Interviewer: The target is an ASCH domain-containing protein from Candidatus Bathyarchaeota archaeon.

Target sequence: MPLFMVKKEAFDSCRFGKRDVDLRAVKPQWKNSKVGDIATIQCGRNLLRKRITKVHRGSLARIFKDVNYKRIFPEASTVFEAVRATRELYPDADEFMAFELEDII

Starting binder: GSSASESEEENRAIEDYEALMTELKKSDLSDAEKRRRLEELLKELQKAESAEDVERLLRRIRRVLSQ

Modelled complex:
């Protein structure tokens, strides 16, 4: 079950439903995560649990072709802001995964 | 929503942006004037809000890299 550590703003966006896709560079801790898995979104001691409903994998261009960037970065005004924000977090990664999430009743 | 044509332009601009950033990491930037010009263009690229602006700035950056 993947653990997605996020900053407060991203956590609040997830909590209020504005952010429902999590974007990560491919790494061992989530590369085998699949549809139906329960993901934990964490900020400090605060947790949200979500169900993975879809997994996208590819280059950053491919991810943003398939997924609306506002679902990952609701504060971004353009997809280019989202690309730059992603590269600030992952300057050297070649491959990314995007996890679509829904609330667990 | 963007139209399909706008989305294709944006996607291509993302691809071109990513390719250029990779090229920059490998570039010889020992020339101080080249570095200064690139830094100015990269600041403009940070502000770009359209595929057209991104592509225009990328072309200018490639020109500097080729000098």
């Amino acid at each position: 079950m993947p653990l997605f550590m996020v900053k407060k703003e991203a956590f609040d966006s997830c909590r209020f439903g504005k952010r429902d896709v999590d974007l990560r560079a491919v790494k061992p801790q989530w590369k085998n995560s699949k549809v139906g898995d329960i993901a934990t979104i964490q900020c400090g001691r605060n947790l949200l649990r979500k169900r993975i409903t879809k997994v996208h994998r590819g280059s950053l261009a491919r991810i943003f072709k398939d997924v609306n960037y506002k679902r990952i970065f609701p504060e971004a005004s353009t997809v280019f802001e989202a690309v730059r924000a992603t590269r600030e977090l992952y300057p050297d990664a070649d491959e990314f995964m995007a996890f679509e999430l829904e609330d667990i009743i | 929503g963007s139209s399909a044509s706008e989305s294709e332009e944006e996607n291509r601009a993302i691809e071109d942006y990513e390719a250029l950033m990779t090229e920059l990491k490998k570039s010889d930037l020992s020339d101080a004037e080249k570095r200064r010009r690139l830094e100015e263009l990269l600041k403009e690229l940070q502000k770009a809000e359209s595929a057209e602006d991104v592509e225009r700035l990328l072309r200018r950056i490639r020109r500097v890299l080729s000098q």

Designer: All structures and binding effects here are computed predictions, not measurements.

Interviewer: The first step mutates the binder with Y17→R and A51→Q. What happens?

Designer: Predicted binding is greatly reduced. Y17, in the binder's first helix, rests against target V83, while A51 only grazes target F80. Arginine may suit a nonpolar neighbor poorly, but the variant has no reliable placement to inspect.

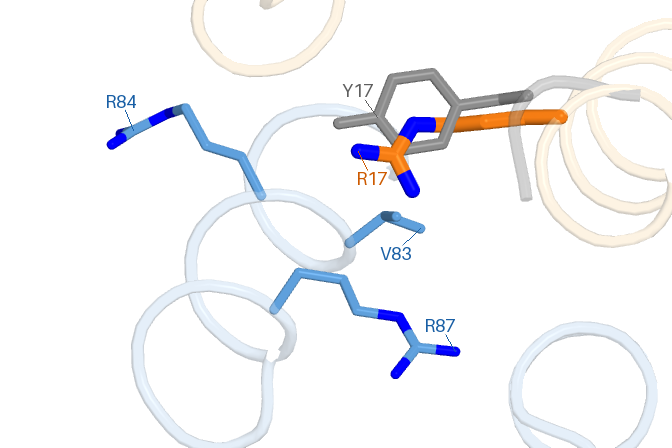
Y17→R near target V83, R84 and R87, with the old side chain gray, the new one orange and target residues blue. Here and below, any dashes link polar atoms that lie close in one sampled model; the description keeps to bonds found in a majority of the models.

Interviewer: What about E10→M, Q46→D and E49→H?

Designer: They underperform badly in silico. M10 still lies against target V79 and F80, D46 adds a salt bridge to target R84, and H49 removes a negative charge near target E81. That all looks reasonable, so the contacts don't explain the loss.

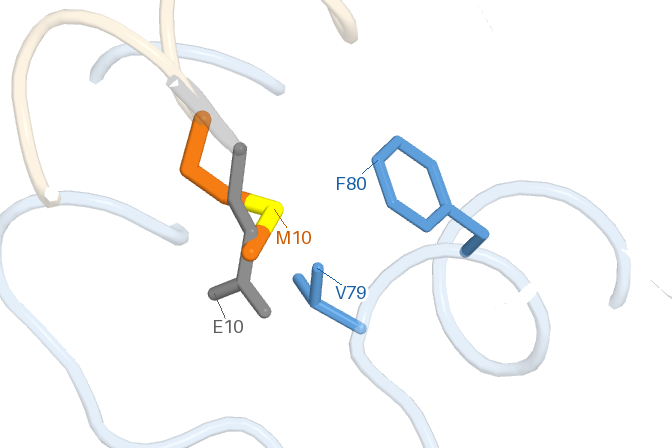
E10→M beside target V79 and F80.

Interviewer: And E10→W with V54→W?

Designer: The pair is computed to be strongly unfavorable, with no dependable binding mode. Binder E10 and V54, from the first and third helices, both touch target F80. Two bulky tryptophans might crowd it.

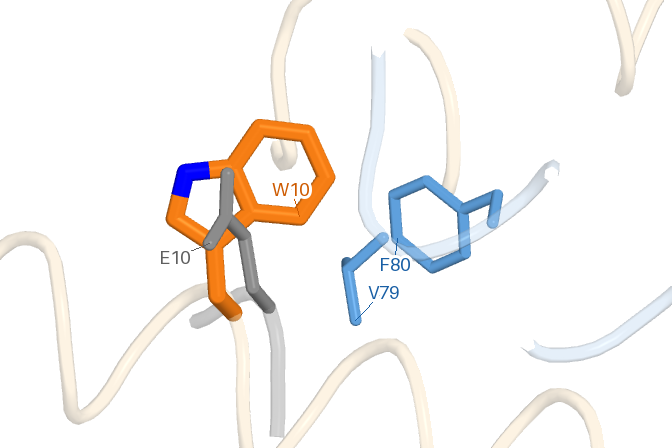
E10→W with target V79 and F80.

Interviewer: How do E10→V and S50→Y fare?

Designer: They are predicted to weaken binding sharply, and the docking becomes uncertain. Valine has less reach toward target V79 and F80 and favors helices less than glutamate. Tyrosine enlarges a binder loop residue that just brushes F80. Either could be responsible.

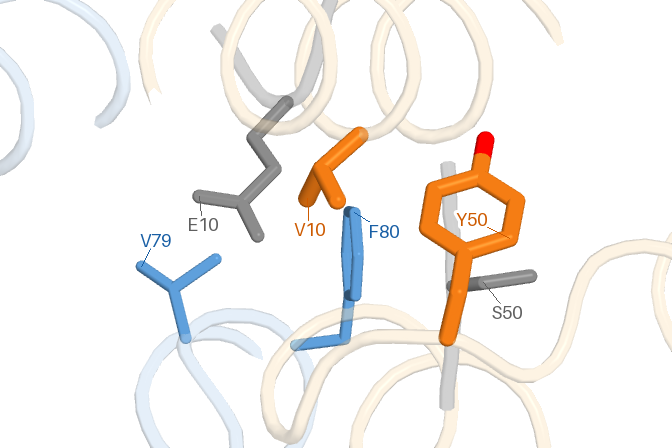
E10→V and S50→Y overlaid on the earlier pose, near target V79 and F80.

Interviewer: What comes of E18→F and A51→Q?

Designer: Predicted binding falls steeply, leaving no trustworthy complex. Phenylalanine cannot make the salt bridge between binder E18 and target R87. However, A51→Q also appears in the first step, so it may contribute to both losses.

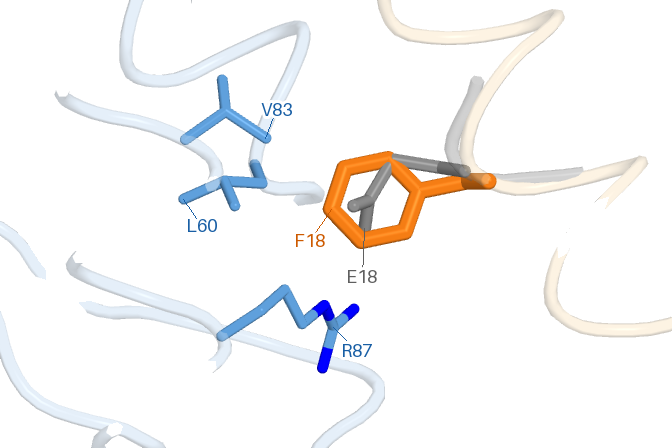
E18→F overlaid on the earlier pose, near target L60, V83 and R87.

Interviewer: Next, I14→L, A48→E and S50→Y?

Designer: This variant does far worse in silico. Binder I14 sits among target A61, V79, F80 and V83, but the mutant docks differently, with L14 against target R15 and F16. Binder loop residues E48 and Y50 make no lasting contact. The original site may depend on isoleucine's shape or on small loop residues.

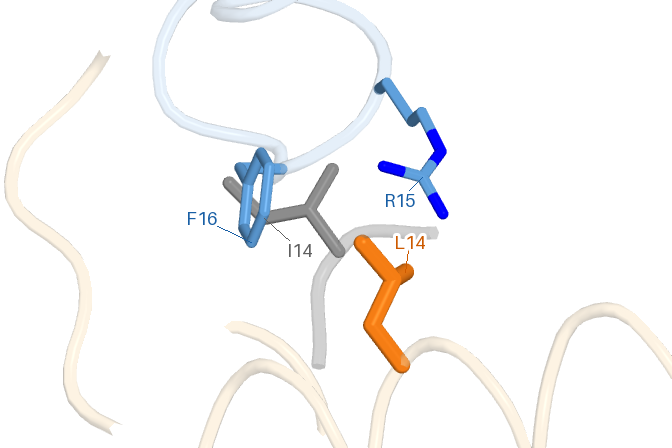
I14→L near target R15 and F16, with the old binder overlaid on the new pose.

Interviewer: What do Q46→N and S50→T do?

Designer: They are predicted to strengthen binding, and this becomes the template, the design that further mutations build on. At the end of the second helix, N46 lies against target R84, replacing a backbone hydrogen bond. T50 still only skims target F80.

Binder I14 gains target L60 and F64, and binder E18 gains target S59. Salt bridges from binder E18 to target R87 and binder K25 to target D92 disappear, as does K25's hydrogen bond to the target P91 backbone. Closer packing may outweigh those losses, though neither mutation can be credited alone.

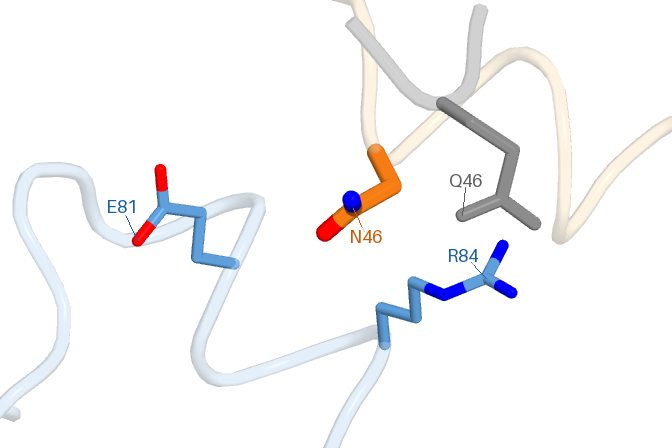
Q46→N beside target E81 and R84.

Interviewer: How about I14→E, E15→I and L42→Y?

Designer: The combination is computed to be highly unfavorable and yields no convincing pose. E14 would put a charge into the target's hydrophobic patch, which is probably costly. Binder E15's contact with target A61 and binder L42's with target R84 and R87 are also at stake.

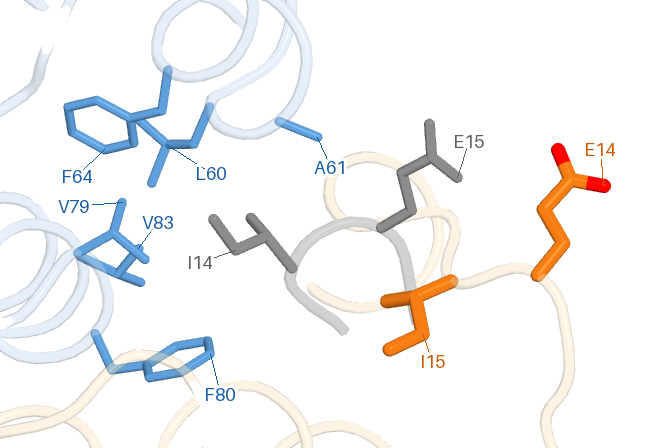
I14→E and E15→I overlaid on the earlier pose, near target L60, A61, F64, V79, F80 and V83.

Interviewer: And A13→L, L42→M and E49→G?

Designer: Predicted binding drops heavily, with no clear placement. Binder A13 sits against target F80, perhaps leaving little room for leucine. Methionine changes the shape facing target R84 and R87, and glycine could loosen the binder's loop.

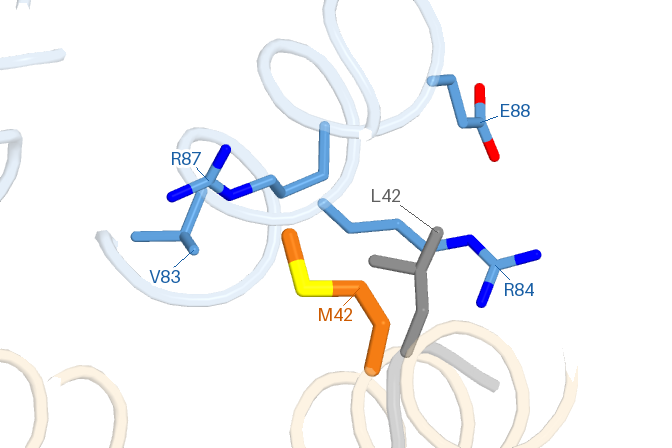
L42→M overlaid on the earlier pose, near target V83, R84, R87 and E88.

Interviewer: What is the result of N11→Y, E18→V and K43→E?

Designer: They fall well short of the template in silico. Y11 adds contact with target R62 but loses asparagine's hydrogen bond to the target A61 backbone. V18 touches target R87, giving up glutamate's hydrogen bonds to the backbone of target L60 and A61. Binder I14 loses target L60 and F64, and position 43 stays out of contact.

Although binder K25 regains its salt bridge to target D92, I infer that the backbone bonds matter more, anchoring the first helix.

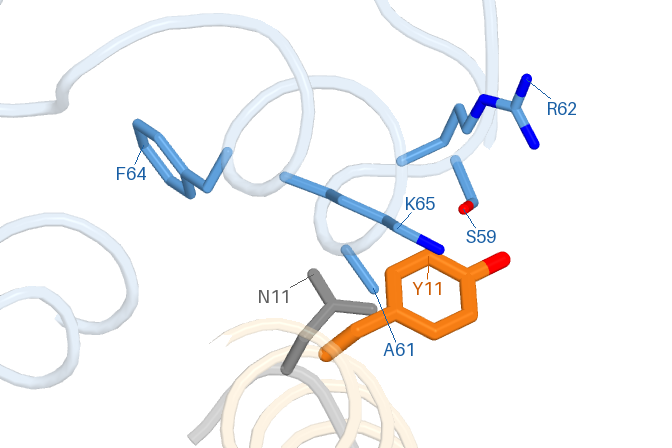
N11→Y among target S59, A61, R62, F64 and K65.

Interviewer: Then E10→I with L42→E?

Designer: These are predicted to weaken binding severely, and no pose is credible. Glutamate might seem suited to target R84 and R87, but binder L42 probably offers nonpolar packing along their side chains. Isoleucine at position 10 could also be the problem.

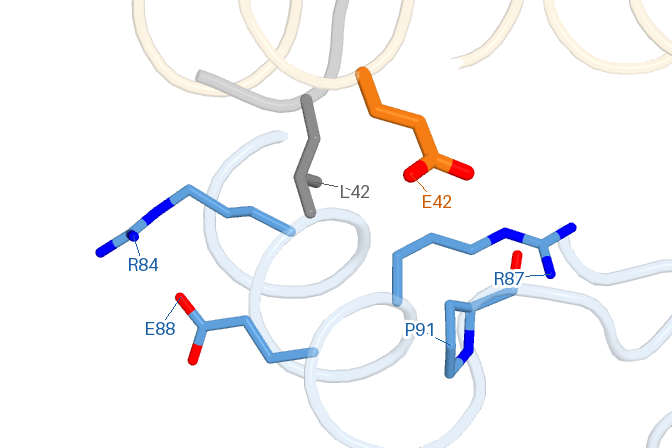
L42→E near target R84, R87, E88 and P91.

Interviewer: What follows from I14→V, K43→R and L45→N?

Designer: Predicted binding is much reduced, and the binder's placement is unresolved. Valine trims the side chain in the target's hydrophobic patch, while asparagine replaces a leucine lying against target F80 and V83. Both plausibly erode nonpolar packing. Binder K43 has no stable contact to lose.

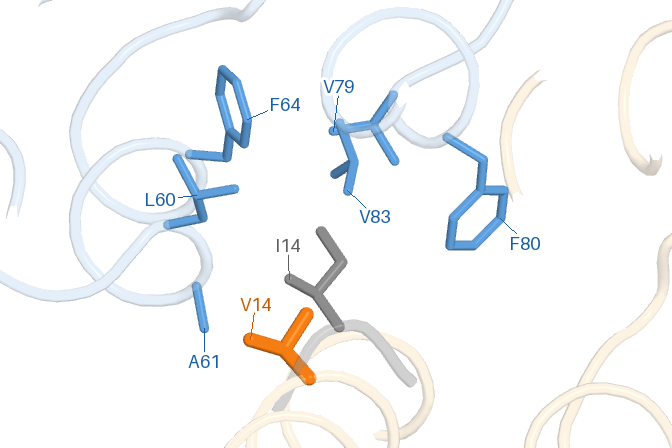
I14→V overlaid on the earlier pose, near target L60, A61, F64, V79, F80 and V83.

Interviewer: How do S7→H, M21→F and E49→Q compare?

Designer: They outperform the template in silico and are carried forward. F21, in the first helix, lies against target R87 as methionine does, and binder Y17 gains a hydrogen bond to that arginine. An aromatic ring can pair well with arginine's flat, charged end, which may help. H7 stays clear of the target and Q49 only brushes target T78 and F80, but the individual contributions are unknown.

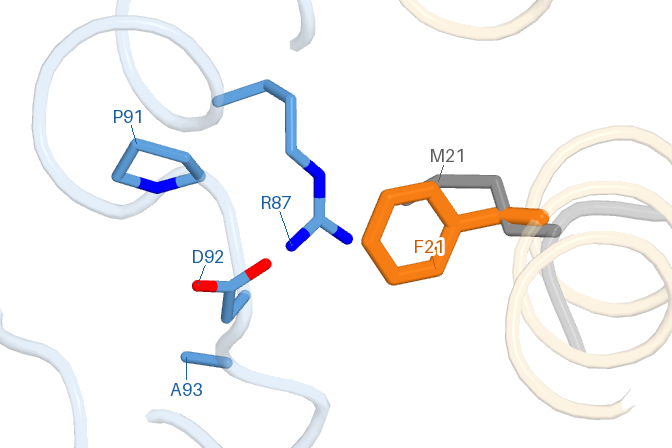
M21→F near target R87, P91, D92 and A93.

Interviewer: What about E23→A and E40→A?

Designer: The pair is computed to be very unfavorable, although neither position holds a contact with the target. The interface shifts: binder L42 moves from target R87 toward F80 and V83, binder E39 pairs with target R84, and binder L45 loses target V83. Binder K25 also loses its bond to target D92. Altered charge or helix packing could be involved, but the cause is unclear.

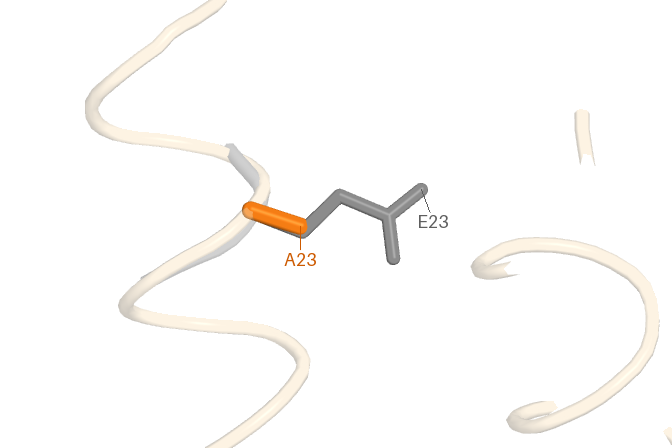
E23→A, with no target residue close enough to be drawn.

Interviewer: And E15→A with E39→R?

Designer: Predicted binding is essentially unchanged, so the template stays. A15 touches target A61 more lightly than glutamate, and neither residue at binder position 39 engages the target steadily. Both positions seem peripheral.

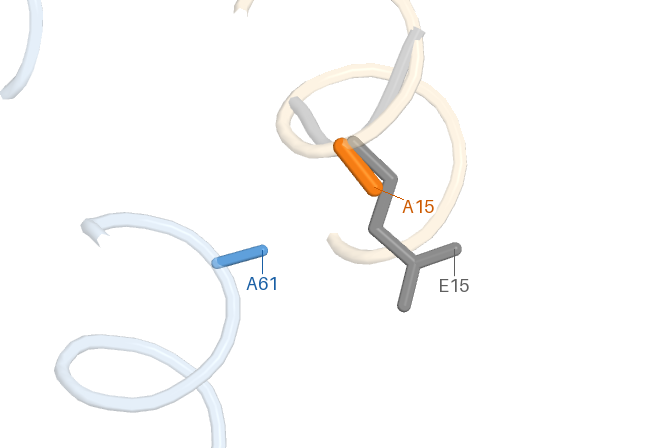
E15→A beside target A61.

Interviewer: What do T22→R and K25→R give?

Designer: They are computed to be about neutral and aren't kept. R22 grazes target D94. R25 forms a salt bridge with D94 and bonds to the backbone of target P91 instead of D92, but nears positively charged target R87. Binder E18 pairs with R87 again, while binder Y17 loses its bond there and binder I14 loses target L60. The gains and losses appear to cancel.

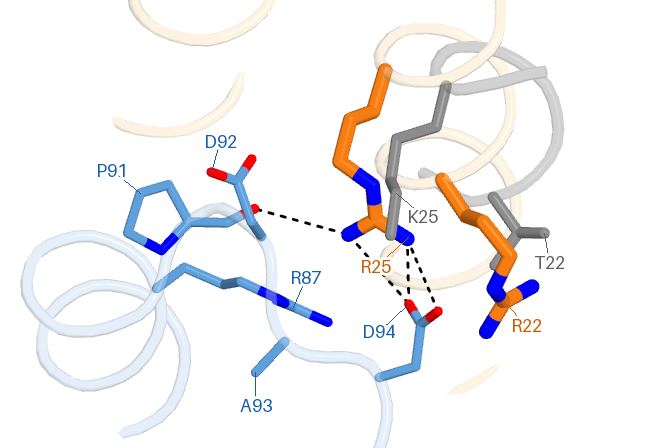
T22→R and K25→R near target R87, P91, D92, A93 and D94.

Interviewer: Which design is best overall?

Designer: The one carrying S7→H, M21→F, Q46→N, E49→Q and S50→T. Its predicted binding is greatly improved over the start, and its interface is modelled with confidence.

Final binder: GSSASEHEEENRAIEDYEALFTELKKSDLSDAEKRRRLEELLKELNKAQTAEDVERLLRRIRRVLSQ

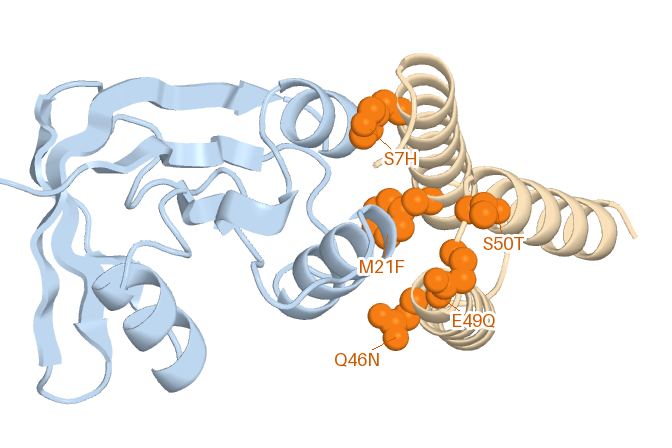
The final complex, with the target pale blue, the binder pale orange and side chains that differ from the start as orange spheres.

Interviewer: What does this target want from a binder?

Designer: The predictions favor nonpolar cover for target L60, A61, V79, F80 and V83. Binder I14 is central, with L45, V54 and the small A13 and A48 surrounding target F80. They also favor polar side chains at binder N11 and E18 that bond to the target backbone around A61, and K25 reaching the backbone of target D92.

Target R84 and R87 appear to suit packing and hydrogen bonds, supplied by binder Y17, F21, L42 and N46. Added salt bridges do not reliably improve predicted binding.

Since mutations come in groups, the cautions are tentative. The predictions argue against replacing binder I14, L42 or L45, making E10 hydrophobic, adding bulk around target F80, or giving up the backbone hydrogen bonds. Even removing the binder's E23 and E40 charges, away from the interface, is computed to be costly.